The starting design was a 112-residue nanobody (VHH) against a YncE family protein from Pseudonocardiaceae; the target sequence may be one domain of that protein.

Target: MVDVRKNSLTVYDVPRRQRLAEMPAGDGTTHVIAGSRGRLLVADTEGDAITIFGLDPEPRMLDRLSLPGSPYGISYDDARDRLWVTLTATNEVVAIDFSGAAPRVAIRLPTIRQPNTVAVNSATGRIFVASPNEGALQLIDP

Starting design: EVQLVESGGGLVQAGGSLRLSCVASGIDVSKALLAWYRQPPGNERDWVATINKELILYADSVKGRFTVSRDNAKNTLYLQMNSLEPEDTATYYCWDFGNKIWGQGTLVTVSS

All structures were predicted, and each outcome came from comparing computed interface scores, with nothing measured. Numbering runs sequentially along each chain and follows no antibody scheme.

The nanobody sat across two neighbouring patches. Its CDR2 lay along target H31 to A34, while its CDR3 and framework residues Y37, W47 and W102 covered a largely hydrophobic patch formed by target L40, F53 and the loop from L55 to P59. Binder L33 in CDR1 bridged the two, touching target V32 and L40. This design was the first reference.

## Design 1: F97W

Binder F97 in CDR3 rested against target L40, F53, L55 and P59. With tryptophan there, predicted binding was greatly reduced. The nanobody could no longer be placed with confidence, perhaps because the larger indole did not fit the space that held the phenyl ring.

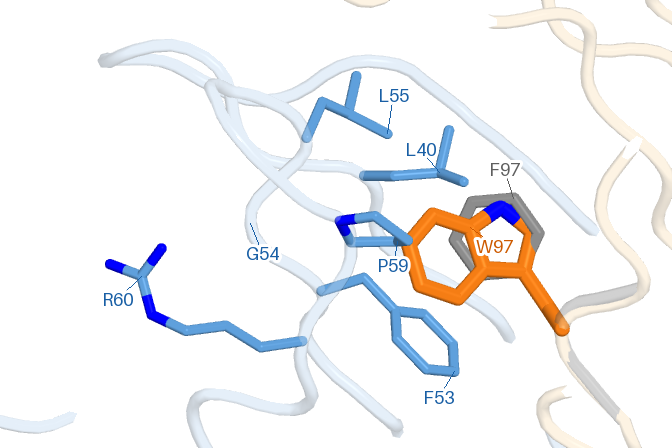
F97W laid onto the reference pose, with the old side chain gray, the new one orange and target residues, including L40, F53, L55 and P59, blue. Only one of the repeated predictions is pictured each time, with dashes for its possible hydrogen bonds; the text goes by what most predictions agree on, which may be fewer bonds.

## Design 2: L57V+F97Y

Binder L57 in CDR2 touched target A34, and F97 occupied the hydrophobic patch. The design was far inferior by the score and had no reliable pose. Burying a tyrosine hydroxyl among nonpolar groups may have been costly, but its effect could not be separated from the shortening of L57.

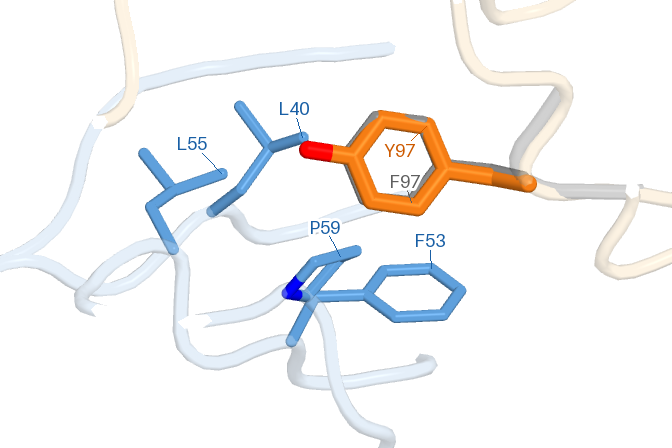
F97Y laid onto the reference pose beside target L40, F53, L55 and P59.

## Design 3: F97V

A small, branched valine replaced the binder ring that met target L40, F53, L55 and P59. Predicted binding was sharply reduced, and the placement became uncertain. Valine was probably too short to span the patch.

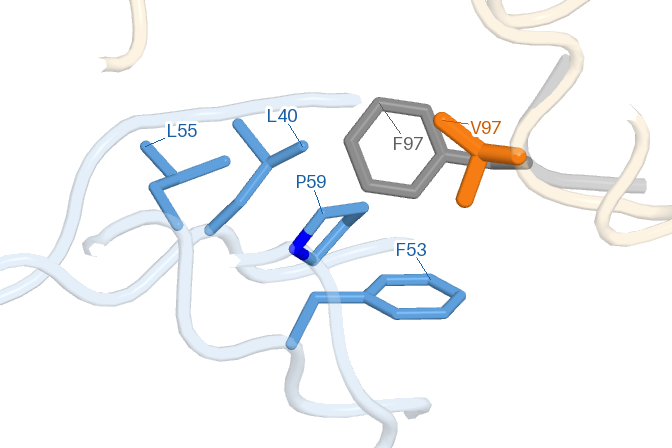
F97V superimposed on the reference pose with target L40, F53, L55 and P59.

## Design 4: E54D+L55V

In CDR2, binder E54 hydrogen-bonded to target H31, and binder L55 touched target V32. Shortening both improved predicted binding, and this design became the reference.

Binder D54 lost the hydrogen bond and sat near the like charge of target D27, while V55 met target T30. Elsewhere, binder L57 gained contact with target I33, and E44 with target P57. The added packing may have outweighed the unfavourable charge, though neither change was tested alone.

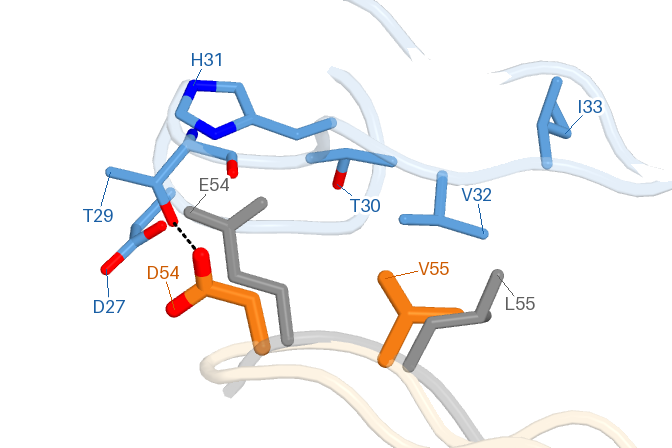
E54D+L55V with target D27, T30, H31, V32 and I33.

## Design 5: N52V

Binder N52 in CDR2 held a polar amide against target V32. The valine version was superior by the score and was carried forward as the reference.

V52 still touched target V32, now joined by binder V55 and L57, and binder K53 reached target H31. Binder L33, V55 and L57 let go of target V32, T30 and A34, respectively. A nonpolar side chain likely suited the target valine better than the amide had.

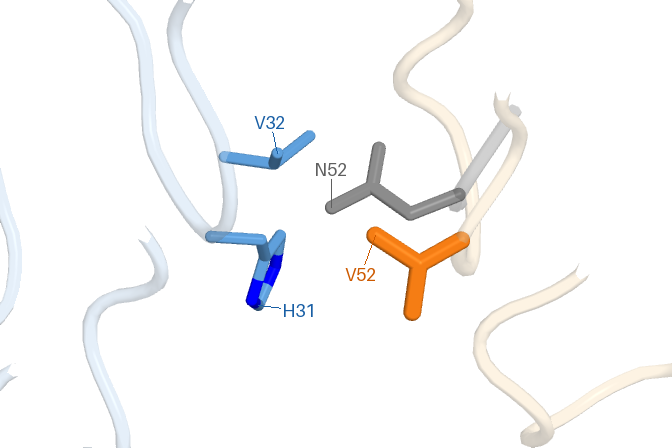
N52V next to target H31 and V32.

## Design 6: F97I

Isoleucine took the place of binder F97, the partner of target L40, F53, L55 and P59. The result was far inferior by the score, with no dependable pose. Since isoleucine is also strongly hydrophobic, the patch seemed to need the size and flat shape of the phenyl ring as well.

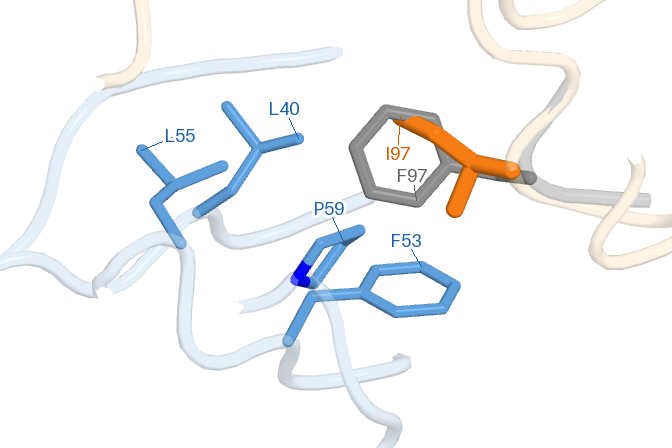
F97I laid onto the reference pose among target L40, F53, L55 and P59.

## Design 7: W95A+F97W

Binder W95 in CDR3 leaned on target P59, alongside F97 in the hydrophobic patch. Changing the pair greatly reduced predicted binding and left the pose unresolved. Removing bulk at 95 evidently did not rescue tryptophan at 97, and may have uncovered the proline.

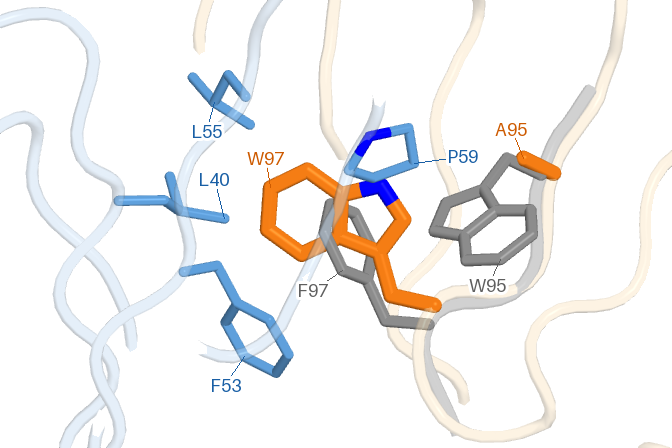
W95A+F97W superimposed on the reference pose with target L40, F53, L55 and P59.

## Design 8: V52N+I56T

Binder V52 touched target V32, whereas I56, also in CDR2, had no consistent target contact. Predicted binding was reduced.

N52 kept its contact and T56 made none. Binder V55 and L57 left target V32 and K53 left target H31, while L33 and L57 returned to target V32 and A34, respectively. This largely undid design 5, so the restored asparagine was the likely cause.

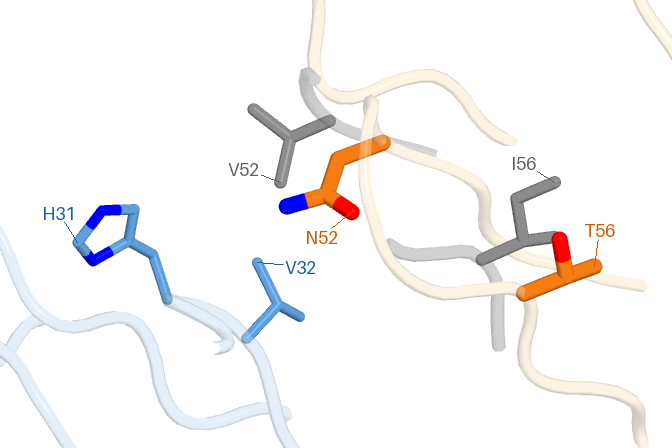
V52N+I56T with target H31 and V32.

## Design 9: V52N+G98K

Binder V52, against target V32, was changed along with G98, a CDR3 residue that made no lasting contact. By the score, the combination was far inferior.

N52 stayed on target V32 and hydrogen-bonded to the target T30 backbone, but binder T50 lost target L40 and V55 lost target V32. K98 found no steady partner. The drop exceeded that of design 8, so replacing glycine may have strained the loop beside F97, although the contacts did not establish this.

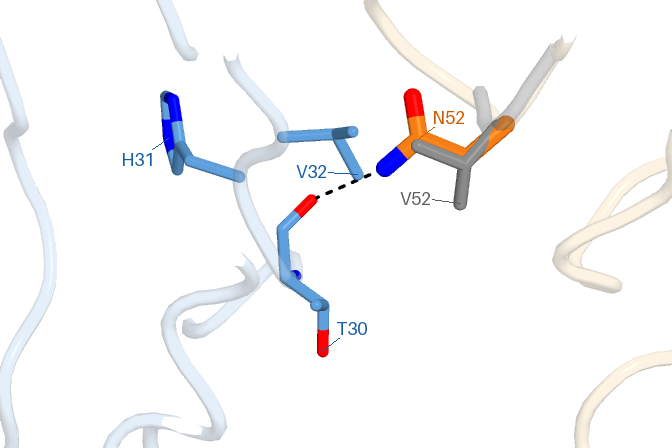
V52N near target T30, H31 and V32, with the old binder laid onto the new pose.

## Design 10: V55S

Binder V55 lay against target V32. Serine left predicted binding essentially unchanged, and design 5 remained the reference.

S55 hydrogen-bonded to the backbone and side chain of target T30 and touched H31. Binder L33 also gained target V42, and L57 regained target A34. These gains may have just offset the lost valine packing and the cost of taking a hydroxyl out of water.

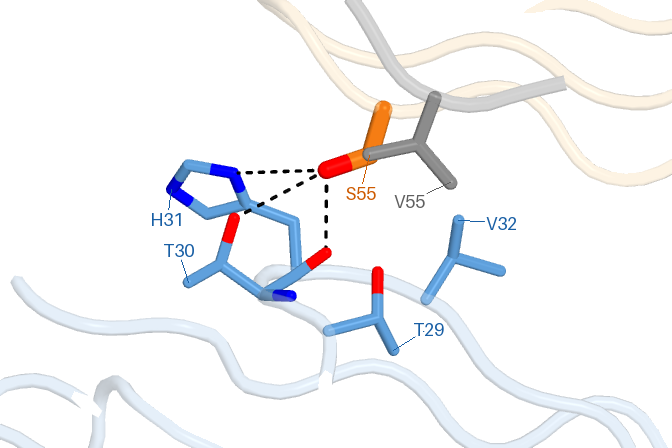
V55S beside target T29, T30, H31 and V32.

## Design 11: T50V+V55S

In CDR2, binder T50 touched target L40, and V55 touched target V32. Together the changes improved predicted binding, giving a new reference.

V50 contacted both target V32 and L40. S55 nestled against target T30 and H31 and hydrogen-bonded to the backbone of H31 and V32, while binder L57 regained target A34. The framework gave up some contacts: Y37 packing with target L55, E44 with target P57, and the W47 backbone bond to target D56.

Because V55S alone had been neutral, the gain pointed to T50V, at least in the presence of S55. Exchanging a hydroxyl for a methyl probably suited the two nonpolar target residues.

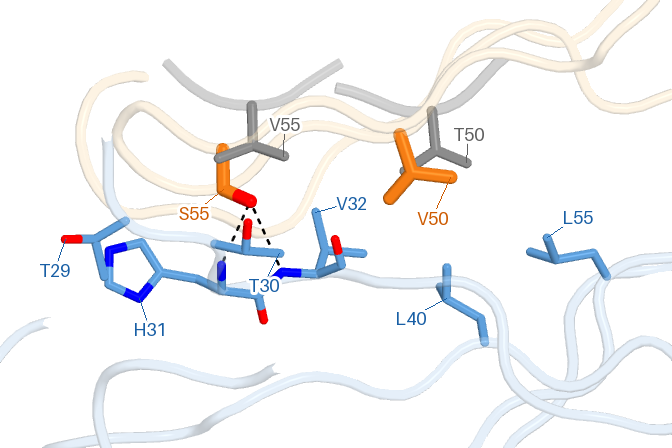
T50V+V55S with target T30, H31, V32 and L40.

## Design 12: V50S+F97Y

Binder V50 spanned target V32 and L40, and F97 covered target L40, F53, L55 and P59. Predicted binding was heavily reduced, and no trustworthy pose emerged. Each change would have brought a hydroxyl to a nonpolar surface, so either or both could have been responsible.

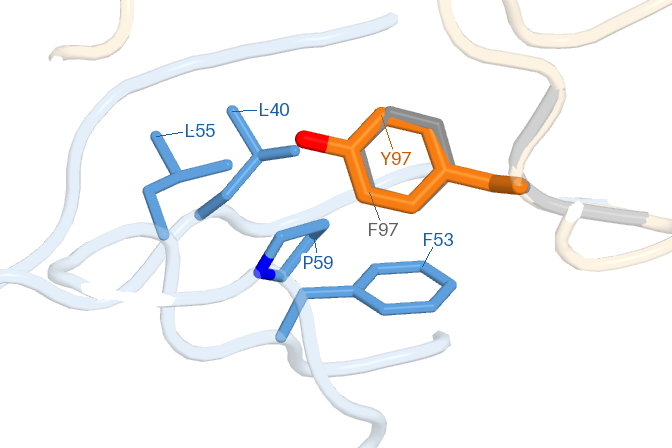
F97Y laid onto the reference pose near target L40, F53, L55 and P59.

## Design 13: W95L

The indole of binder W95 lay against target P59. Leucine proved inferior by the score, even though it still touched the proline. Binder Y37 regained packing with target L55, W47 recovered its backbone bond to target D56, and W102 reached target E58. Proline often stacks well on aromatic rings, which may explain why these additions did not compensate.

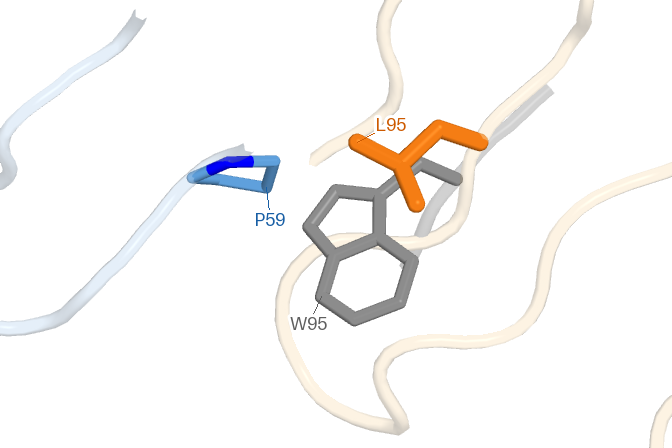
W95L against target P59.

## Design 14: K53T+L57Y

Binder K53 touched target H31 and hydrogen-bonded to target T45, while L57 lay on target I33 and A34. This design was far inferior by the score.

T53 had no stable contact. Y57 kept the leucine's partners and added packing and a backbone hydrogen bond with target V32, and binder V50 reached target L55. However, binder V52 and S55 lost their packing with target H31, and F97 lost target L40. Either the missing lysine or the bulkier tyrosine could have shifted the fit.

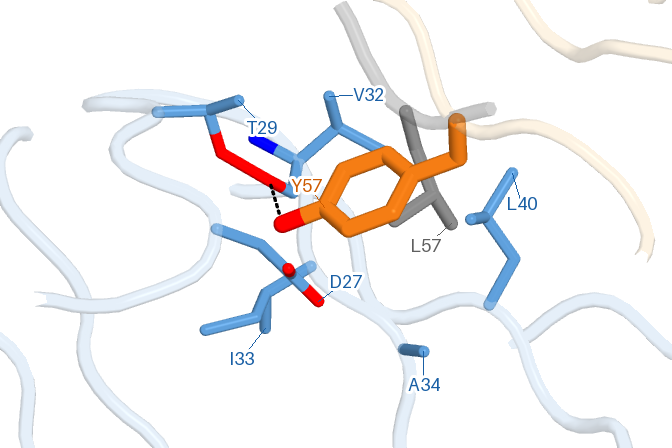
L57Y with target V32, I33, A34 and L40.

## Design 15: S55W

Binder S55 sat against target T30 and H31, bonded to the backbone of H31 and V32. Tryptophan reduced predicted binding by a wide margin.

W55 contacted target V32, I33 and L40, and binder L33, E44 and V50 gained packing too. But the serine's hydrogen bonds disappeared, binder V52 and K53 came off target H31, and L57 came off target I33. The large ring probably displaced CDR2 from its close fit.

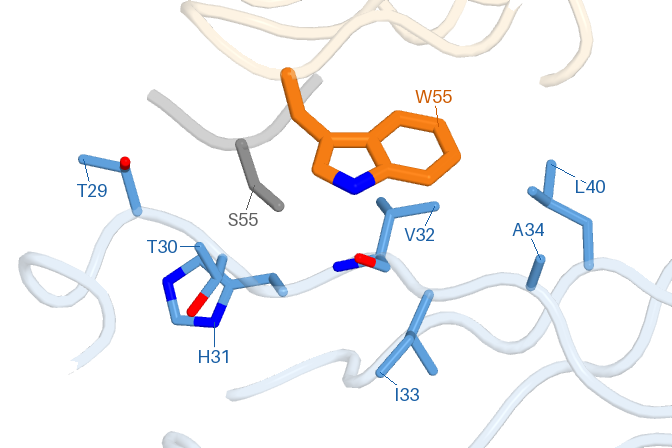
S55W among target T30, H31, V32, I33 and L40.

## What the predictions favoured

The best design overall was design 11, carrying T50V+N52V+E54D+L55S relative to the start. It was far superior to the starting design by the score, and its interface was predicted with confidence.

Final design: EVQLVESGGGLVQAGGSLRLSCVASGIDVSKALLAWYRQPPGNERDWVAVIVKDSILYADSVKGRFTVSRDNAKNTLYLQMNSLEPEDTATYYCWDFGNKIWGQGTLVTVSS

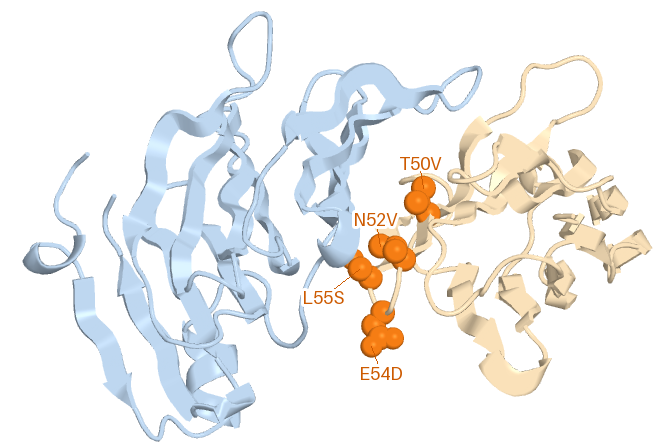
The final complex, with the target pale blue, the binder pale orange and side chains that differ from the start as orange spheres.

On the patch formed by target L40, F53, L55 and P59, the predictions favoured phenylalanine at binder 97. Tryptophan, valine and isoleucine each greatly reduced predicted binding, as did both paired changes containing tyrosine. Target P59 was surrounded by binder aromatics Y37, W95, F97 and W102, and tryptophan was preferred to leucine at 95.

Around target V32 and L40, the predictions favoured small nonpolar side chains at binder 50 and 52, with valine at both. Position 55 was best kept small, as a serine bonding to the target backbone or a valine, which did about as well when compared directly. K53 against target H31 and T45, L57 against target I33 and A34, and G98 appeared worth keeping, though they were changed only in pairs, and the contribution of D54 remained unknown.

The predictions argued against resizing F97, placing polar groups at 50 or 52, and putting a bulky ring at 55, even when it brought new contacts.